The target is translation initiation factor IF-3 from Pseudomonadota.

Target sequence: MGDCNISTPDNKQNRKNQEIRVPRVRVIGSDGEMVGVLSRDEALAKAEEEGLDLVEIQPQADPPVCKIMDFGKFKFEQQKMANEAKKKTKQVE

Starting antibody Fv, numbered sequentially along each chain: VH: EVQLVQSGAEVKKPGSSVKVSCKASGGTFRNLAISWVRQAPGQGLEWMGGYIAYLRTENYAQKFQGRVTITADESTSTAYMELSSLRSEDTAVYYCARVRDREDGGPPVLADGFAYWGQGTLVTVSS VL: DIQMTQSPSSLSASVGDRVTITCRASQSVYKFLNWYQQKPGKAPKLLIYDASSLQSGVPSRFSGSGSGTDFTLTISSLQPEDFATYYCQQSLVTPLTFGQGTKLEIK

A model of the two together, with the target as the first chain:
């Protein structure tokens, strides 16, 4: 998303960790392993064991899909991709 | 438009190895999540393993663990699957397949459904 | 491993018919199920993902339904180009597994 002025709706923000309130989630591991469906507490514990976050990446799925990942790194890389897209737009002009 | 182009057919002897390439174009390497799926003559589809580029990780079906190696070359946007200790039961068409693009621009996962397929590579193992 | 079983193994139908193909999982896969079409000598083509979502470019005569262990692919009005083998595939856990296929022949 690379929106430097956060004036748009933050409904695009991924929920993480304790913000995830559903009883079960589909979990994708930090290395991309398809773990399956875990309870919320099991999924949180798995992320905590690795020192990572549990991040909801597909909230409309049933159960919601979550990925174990470094959320800060994810947000940083999203911003980096957005900045690179702005550079391409300037080149076209 | 995403395209996957595979290396050509091969005939191999039992006990040897084969390495099939899959060159991806029409997208960025970082978004590459590719699986290898094989199909023996007259049979169904069998998932072997996959590779997720932004993670630089591989995942293998347990059945193939120890015999299959999946790698990628970022500079050429090419994925590879190498199967060792070949047996006649390994005679099959080998496909590479890439997951569909996510609408939300999020990280690709191997579970997203295979929207793009290579043309297939026939590997025949005969004595 | 999650075993996927399709029914029927083959069927014959006429152009214009409504065709239903079923897929049963050995344990719940929730809605994490995909459908593919494969014509002879060609790679598979994704039709339906997440049980009921239609892939871009796929005709609306194809639809998917179900959750848990029982899933259905429906072709509402069969066309001549729909001759193919159809596969379901669970996408919940590795190894990803496919059904054995349903061969659709036009009479």
């Amino acid at each position: 998303m690379g929106d430097c002025n956060i004036s748009t709706p933050d409904n695009k923000q991924n929920r993480k960790n304790q913000e995830i309130r559903v009883p079960r989630v589909r979990v994708i591991g930090s290395d991309g392993e398809m773990v399956g469906v875990l309870s919320r507490d099991e999924a949180l514990a798995k992320a905590e064991e690795e020192g990572l976050d549990l991040v909801e990446i597909q909230p409309q799925a049933d159960p919601p899909v979550c990925k174990i990942m470094d959320f800060g790194k994810f947000k940083f890389e999203q911003q980096k991709m957005a900045n690179e897209a702005k550079k391409k737009t300037k080149q076209v002009e | 438009e995403v395209q996957l182009v595979q290396s050509g057919a091969e005939v191999k002897k039992p006990g040897s190895s084969v390495k099939v390439s899959c060159k991806a174009s029409g997208g960025t390497f970082r978004n590459l999540a590719i699986s290898w799926v094989r199909q023996a003559p007259g049979q169904g589809l069998e998932w072997m393993g996959g590779y997720i580029a932004y993670l630089r990780t591989e995942n293998y079906a347990q059945k193939f663990q120890g015999r299959v190696t999946i790698t990628a070359d970022e500079s050429t946007s090419t994925a590879y699957m190498e199967l060792s200790s070949l047996r006649s039961e390994d005679t099959a068409v080998y496909y590479c397949a890439r997951v569909r693009d996510r609408e939300d621009g999020g990280p690709p996962v191997l579970a997203d459904g295979f929207a793009y397929w290579g043309q297939g590579t026939l590997v025949t193992v005969s004595s | 491993d999650i075993q996927m079983t399709q029914s029927p193994s083959s069927l014959s139908a006429s152009v214009g018919d409504r065709v239903t193909i079923t897929c049963r999982a050995s344990q719940s896969v929730y809605k994490f199920l995909n459908w593919y079409q494969q014509k002879p000598g060609k790679a598979p083509k994704l039709l339906i993902y997440d049980a009921s979502s239609l892939q871009s470019g796929v005709p609306s005569r194809f639809s998917g339904s179900g959750s848990g262990t029982d899933f259905t692919l429906t072709i509402s009005s069969l066309q001549p180009e729909d001759f193919a083998t159809y596969y379901c595939q669970q996408s919940l856990v590795t190894p990803l597994t496919f059904g054995q296929g349903t061969k659709l022949e036009i009479k």

Nothing here is measured experimentally: all structures and binding effects are computational predictions.

The first mutant has isoleucine in place of heavy-chain Thr57, in CDR-H2. Predicted affinity improves over the starting design. Threonine hydrogen-bonds to the backbone of target Asp31, whereas isoleucine rests against target Gly32 and Lys67. The pose shifts, and heavy-chain Asn59 and Arg102 form hydrogen bonds to the target's Gly32 backbone and Gln58, respectively. The benefit may come from this reseating as much as from the nonpolar contact. This mutant becomes the template, the design on which further mutations are made.

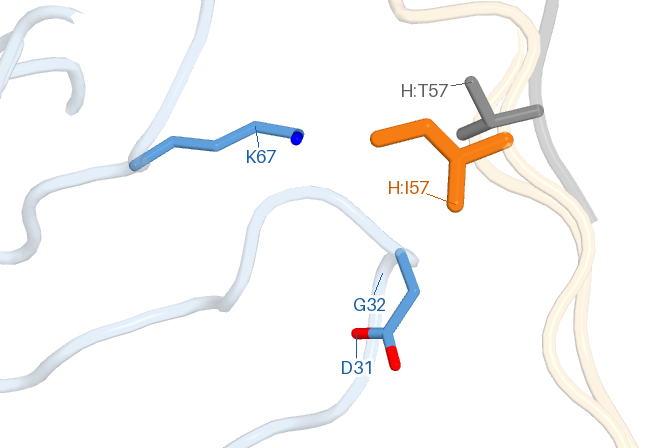
Isoleucine in place of heavy-chain Thr57 near target Asp31, Gly32 and Lys67, with the old binder laid onto the new pose, the old side chain gray, the new one orange and target residues blue. In every panel, a dashed line is a polar contact in that particular model; the text goes by what most predictions agree on, which may be fewer bonds.

With arginine in place of heavy-chain Asn59 (CDR-H2) and valine in place of light-chain Leu92 (CDR-L3), modelled binding deteriorates sharply relative to the template. Arginine trades the bond to target Gly32 for salt bridges with target Asp31 and Glu33. Valine trades contact with target Gly36 for a backbone hydrogen bond to target Arg26. The pose moves, and heavy-chain Leu55 and Ile57 leave target Lys67. The new charge pairs apparently cannot repay what is displaced, and neither mutation is kept.

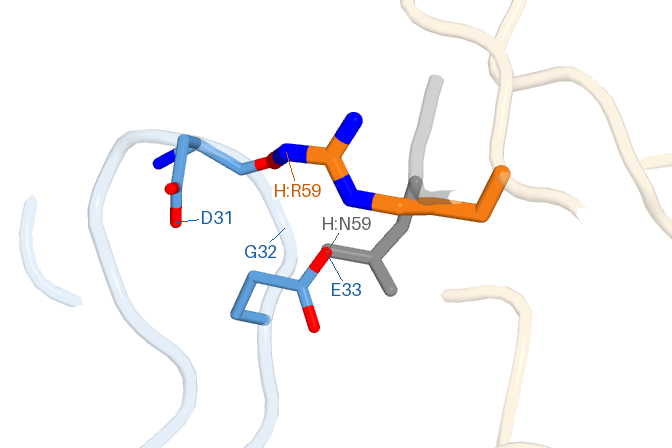
Arginine in place of heavy-chain Asn59, with target Asp31, Gly32 and Glu33.

Isoleucine in place of heavy-chain Arg102, in CDR-H3, brings a decline from the template in computed affinity. Arginine both lies against target Gln58 and hydrogen-bonds to it. The shorter, nonpolar isoleucine only grazes that residue, and heavy-chain Val109 loses contact with it too. Reach and a hydrogen-bond donor probably matter here, and arginine stays.

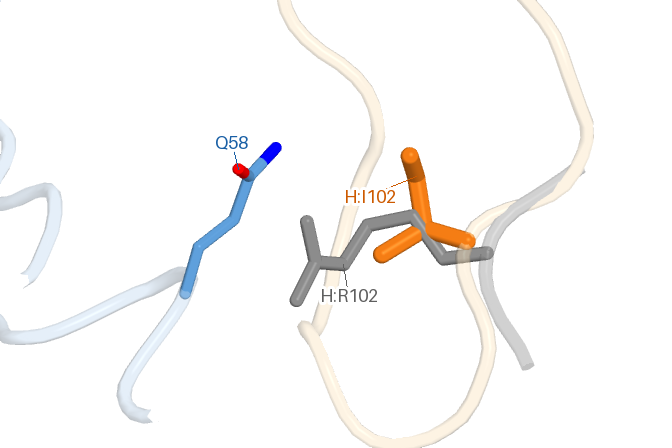
Isoleucine in place of heavy-chain Arg102, with target Gln58.

The mutant with proline in place of heavy-chain Asp104 and serine in place of heavy-chain Val109, both in CDR-H3, is predicted to be affinity-reducing. As the pose shifts, position 104 moves from target Gln60 to target Lys12, Asn14 and Pro59. Valine fits against target Ile28 and Gln58, but serine hardly reaches the surface. Lost hydrophobic packing is a plausible cost, though it cannot be separated from the proline's effect. The template stands.

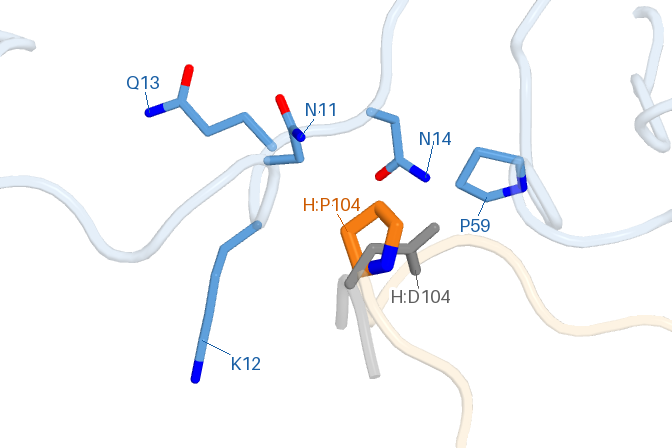
Proline in place of heavy-chain Asp104, with target residues including Lys12, Asn14 and Pro59.

With arginine in place of light-chain Phe32, in CDR-L1, predicted affinity is greatly diminished versus the template. The phenyl ring lies against target Arg26 and Pro63. The mutant yields no reliable pose, so its contacts are unknown, but a positive charge beside target Arg26 would probably be repelled. Phenylalanine is retained.

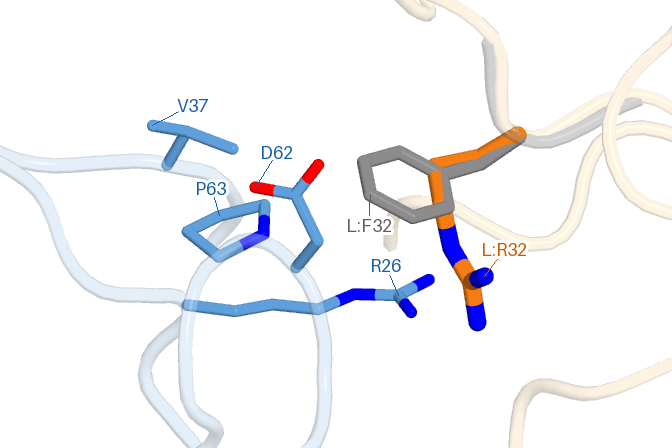
Arginine in place of light-chain Phe32, laid onto the earlier pose, with target Arg26, Val37, Asp62 and Pro63.

For arginine in place of heavy-chain Pro108, in CDR-H3, modelled binding improves relative to the template. Proline only brushes target Gln58, and arginine makes no lasting contact at all. Nearby, heavy-chain Leu110 settles onto target Arg26, Ile28 and Met34, while heavy-chain Ala111 leaves that methionine. The effect seems indirect, perhaps because removing proline's constraint on the backbone lets the loop rearrange. The mutation joins the template.

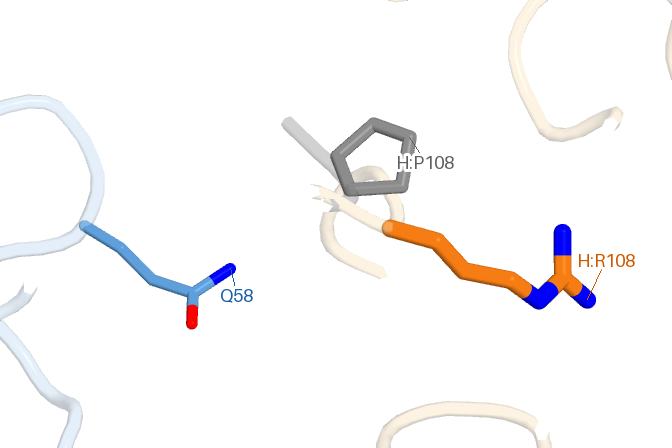
Arginine in place of heavy-chain Pro108, with target Gln58.

Serine in place of heavy-chain Asp112 (CDR-H3), together with valine in place of light-chain Phe32, gives a steep decline from the template in computed affinity. Both original residues engage target Arg26, aspartate through a salt bridge and phenylalanine through packing. The mutant cannot be placed with confidence. Removing two partners of one arginine is a likely cause, although their shares are unknown, and both mutations are dropped.

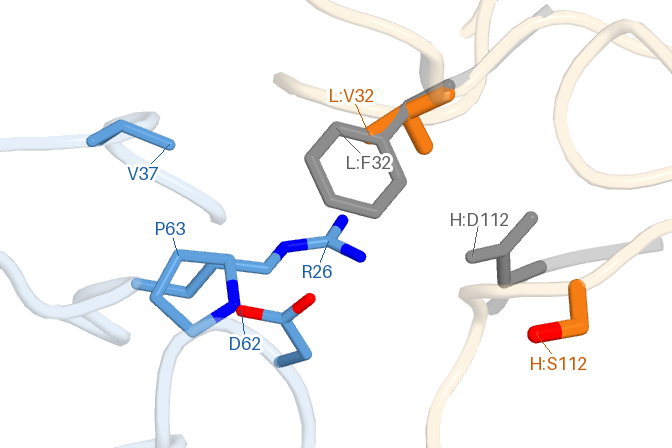
Valine in place of light-chain Phe32 and serine in place of heavy-chain Asp112, laid onto the earlier pose, with target Arg26, Val37, Asp62 and Pro63.

Phenylalanine in place of heavy-chain Asp112 is predicted to be strongly affinity-reducing. The salt bridge to target Arg26 disappears, and the ring lies instead against target Ile57 and Gln58. In the shifted pose, heavy-chain Pro107 loses its backbone hydrogen bond to target Gln58. Added nonpolar surface appears to be a poor substitute for the charge pair, so the template is unchanged.

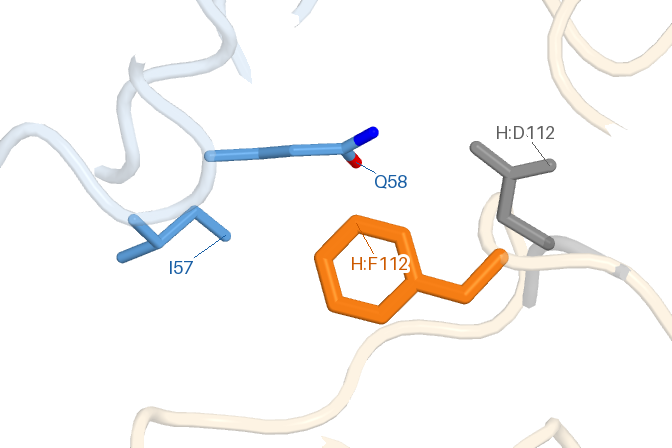
Phenylalanine in place of heavy-chain Asp112, with target Ile57 and Gln58.

The next mutant has tryptophan in place of heavy-chain Arg102 and serine in place of heavy-chain Pro107, both in CDR-H3. Predicted affinity is diminished versus the template. Tryptophan spreads over target Gln58, Gln60 and Ala61, while serine finds no stable partner. Both positions lose their hydrogen bonds to target Gln58, which may outweigh the broader packing. Neither mutation is adopted.

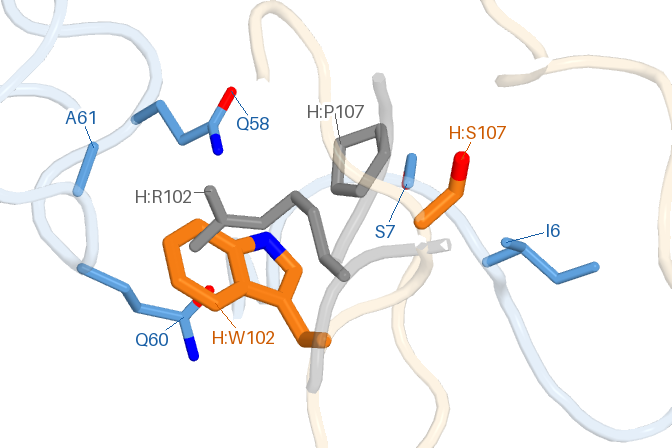
Tryptophan in place of heavy-chain Arg102 and serine in place of heavy-chain Pro107, with target residues including Gln58, Gln60 and Ala61.

With serine in place of heavy-chain Leu110 (CDR-H3) and asparagine in place of light-chain Leu92, modelled binding improves relative to the template. The heavy-chain leucine covers target Arg26, Ile28, Met34 and Val65, and the light-chain leucine meets target Gly36. Their polar replacements only skim the region around target Arg26 and Met34. These thinner contacts do not explain the gain, and neither mutation can be credited alone. Both enter the template.

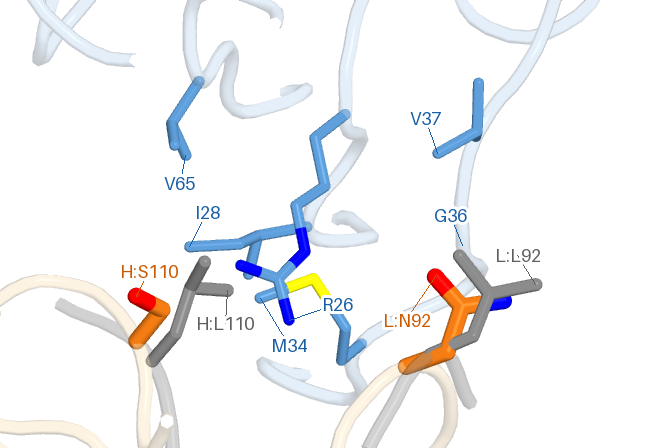
Serine in place of heavy-chain Leu110 and asparagine in place of light-chain Leu92, with target residues including Arg26, Met34 and Gly36.

Phenylalanine in place of heavy-chain Pro107, combined with methionine in place of light-chain Tyr30 (CDR-L1), brings a decline from the template in computed affinity. Position 107 keeps its backbone hydrogen bond to target Gln58, and methionine meets target Val37 as tyrosine does. Light-chain Phe32 loses touch with target Pro63, but the contacts offer no clear explanation. The pair is set aside.

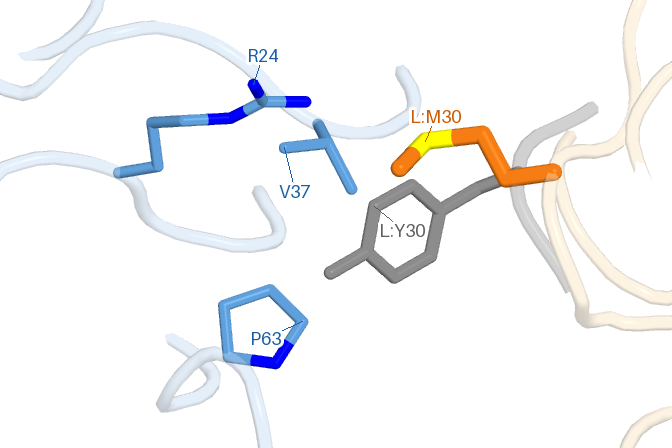
Methionine in place of light-chain Tyr30, with target Arg24, Val37 and Pro63.

Tryptophan in place of light-chain Thr94, in CDR-L3, is classed by prediction as affinity-reducing. Both residues lie against target Met34 and pair with it backbone to backbone, but only threonine adds a side-chain hydrogen bond to that backbone. Heavy-chain Ile57 and Asn59 also lose contacts with target Lys67 and Gly32, respectively. A small hydroxyl-bearing residue seems to suit this exposed main chain better than a bulky ring, and threonine stays.

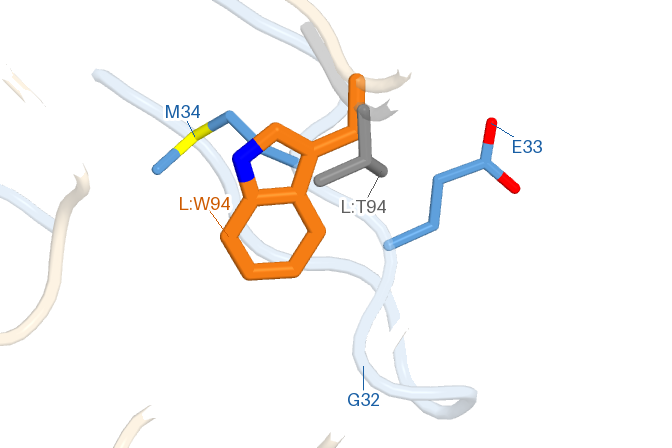
Tryptophan in place of light-chain Thr94, with target Gly32, Glu33 and Met34.

With threonine in place of heavy-chain Arg108, predicted affinity is retained at about the template's level. Neither residue holds a steady contact with the target. This suggests that the earlier gain at this position owes more to losing proline than to acquiring a charge. The template keeps arginine.

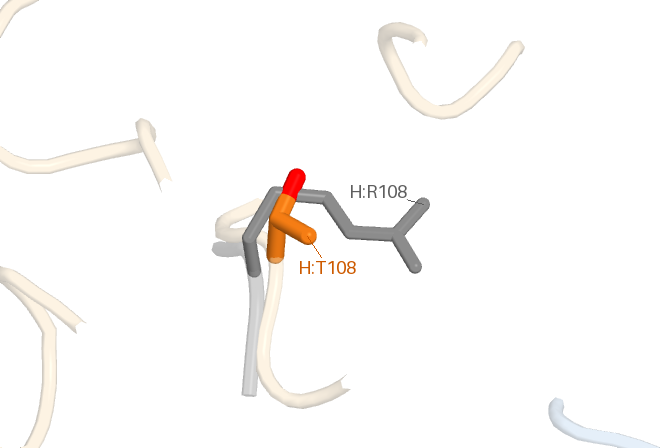
Threonine in place of heavy-chain Arg108, with no target residue close enough to be drawn.

For valine in place of heavy-chain Pro107 and threonine in place of heavy-chain Val109, modelled binding deteriorates greatly relative to the template. The backbone bond from position 107 to target Gln58 survives. Position 109, however, leaves target Ile57, Gln58 and Val65 for target Ile28, and heavy-chain Asp112 loses its salt bridge to target Arg26. Threonine resembles valine in shape, so its hydroxyl may be unwelcome on this largely nonpolar patch, though the lost proline could also contribute. Neither mutation is kept.

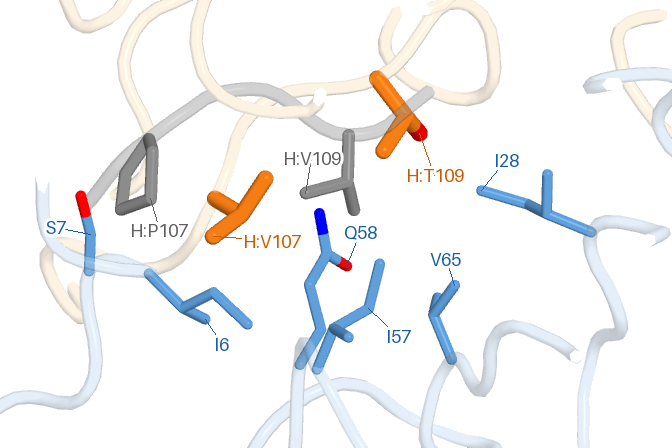
Threonine in place of heavy-chain Val109 and valine in place of heavy-chain Pro107, with target residues including Ile28, Ile57, Gln58 and Val65.

Glycine in place of heavy-chain Tyr54 (CDR-H2), with histidine in place of light-chain Ser91 (CDR-L3), gives a large decline from the template in computed affinity. Glycine forfeits tyrosine's hydrogen bond to target Gln78, on a helix. Histidine keeps serine's backbone bond to target Arg26 and adds one from its side chain, yet heavy-chain Asn59 and Pro107 lose their hydrogen bonds to the target. Either the missing tyrosine or crowding by histidine could be responsible. The template stands.

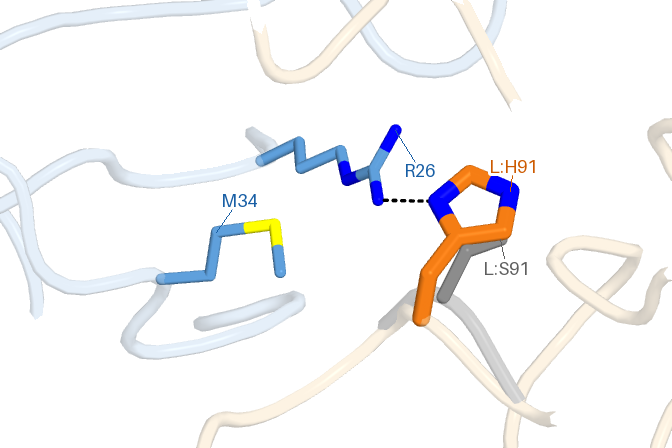
Histidine in place of light-chain Ser91, with target Arg26 and Met34.

Serine in place of light-chain Tyr30 is predicted to be roughly affinity-neutral. Tyrosine leans on target Val37, which serine scarcely reaches, so this contact appears to contribute little. Tyrosine remains in the template.

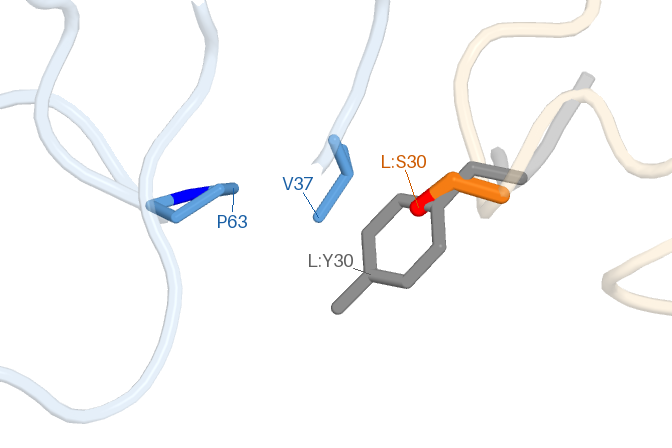
Serine in place of light-chain Tyr30, with target Val37 and Pro63.

With tyrosine in place of light-chain Phe32, the template's predicted affinity is essentially retained. The ring still lies against target Arg26, although it leaves target Val37 and Pro63, and light-chain Lys31 loses its salt bridge to target Asp62. Aromatic contact with the arginine therefore seems to be this position's main contribution. The template keeps phenylalanine.

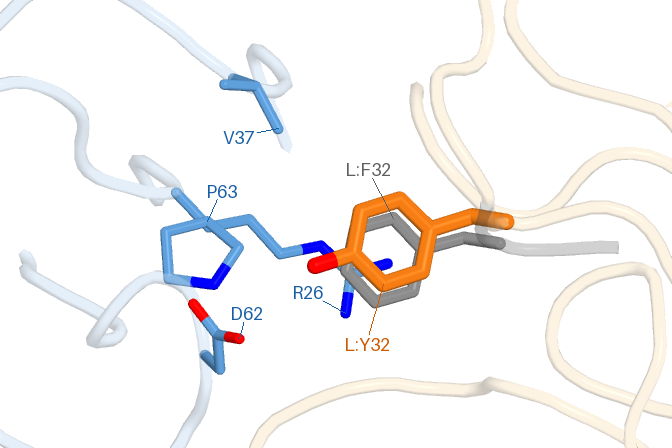
Tyrosine in place of light-chain Phe32, with target Arg26, Val37, Asp62 and Pro63.

For tyrosine in place of heavy-chain Asp112, modelled binding deteriorates relative to the template. The salt bridge gives way to glancing contacts with target Arg26, Gln58, Ala61 and Val65. Heavy-chain Ala111 gains a backbone hydrogen bond to target Arg26, but heavy-chain Arg102 loses its bond to target Gln58. As with the other replacements here, the missing negative charge is a likely cost, and aspartate stays.

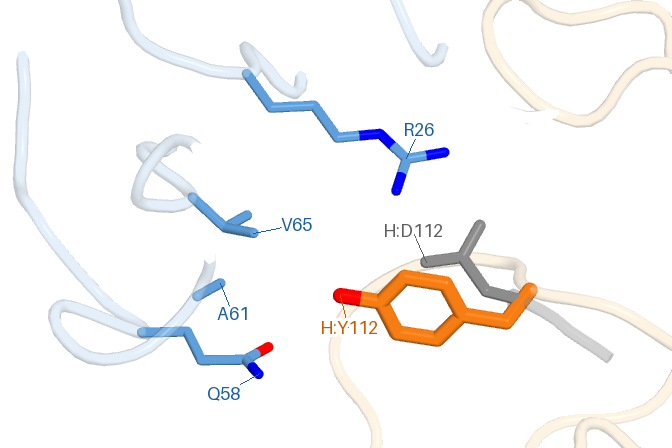
Tyrosine in place of heavy-chain Asp112, with target Arg26, Gln58, Ala61 and Val65.

The best design overall carries isoleucine in place of Thr57, arginine in place of Pro108 and serine in place of Leu110 in the heavy chain, and asparagine in place of Leu92 in the light chain. Its interface is modelled with confidence, and it is predicted to bind far better than the starting antibody.

Final sequence: VH: EVQLVQSGAEVKKPGSSVKVSCKASGGTFRNLAISWVRQAPGQGLEWMGGYIAYLRIENYAQKFQGRVTITADESTSTAYMELSSLRSEDTAVYYCARVRDREDGGPRVSADGFAYWGQGTLVTVSS VL: DIQMTQSPSSLSASVGDRVTITCRASQSVYKFLNWYQQKPGKAPKLLIYDASSLQSGVPSRFSGSGSGTDFTLTISSLQPEDFATYYCQQSNVTPLTFGQGTKLEIK

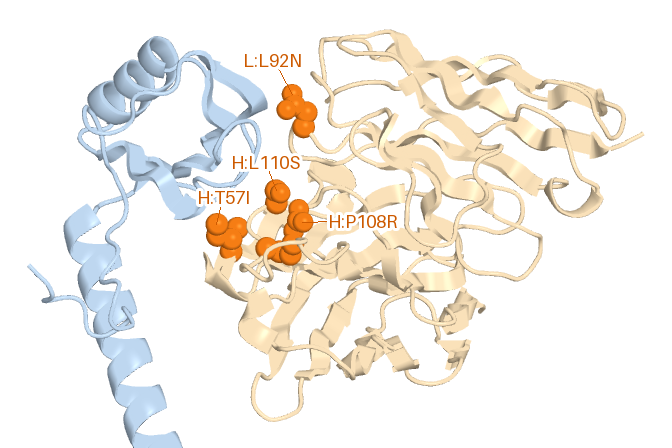
The whole final complex, with the target pale blue, the binder pale orange and the side chains that differ from the start as orange spheres.

The predictions favor a binder organized around two residues on the target's strands, Arg26 and Gln58. Target Arg26 is best served by a carboxylate at heavy-chain 112 and an aromatic ring, phenylalanine or tyrosine, at light-chain 32, alongside a backbone hydrogen bond from light-chain Ser91. Target Gln58 takes hydrogen bonds from heavy-chain Arg102 and the backbone of heavy-chain Pro107, while nonpolar heavy-chain Val109 covers target Ile57 and Val65. The case for that proline and valine rests only on paired mutations, as does the case for heavy-chain Tyr54.

Along the target loop from Gly32 to Met34, the predictions favor isoleucine at heavy-chain 57 and compact hydrogen-bonding residues at light-chain 94 and, less certainly, heavy-chain 59. Heavy-chain 108 accepts arginine or threonine in preference to proline, and light-chain 30 tolerates serine. Serine at heavy-chain 110 and asparagine at light-chain 92 are preferred, as a pair, to leucines. The changes to avoid are those that remove the acid or the ring beside target Arg26, put a positive charge where that ring sits, or give up a well-placed hydrogen bond for hydrophobic bulk.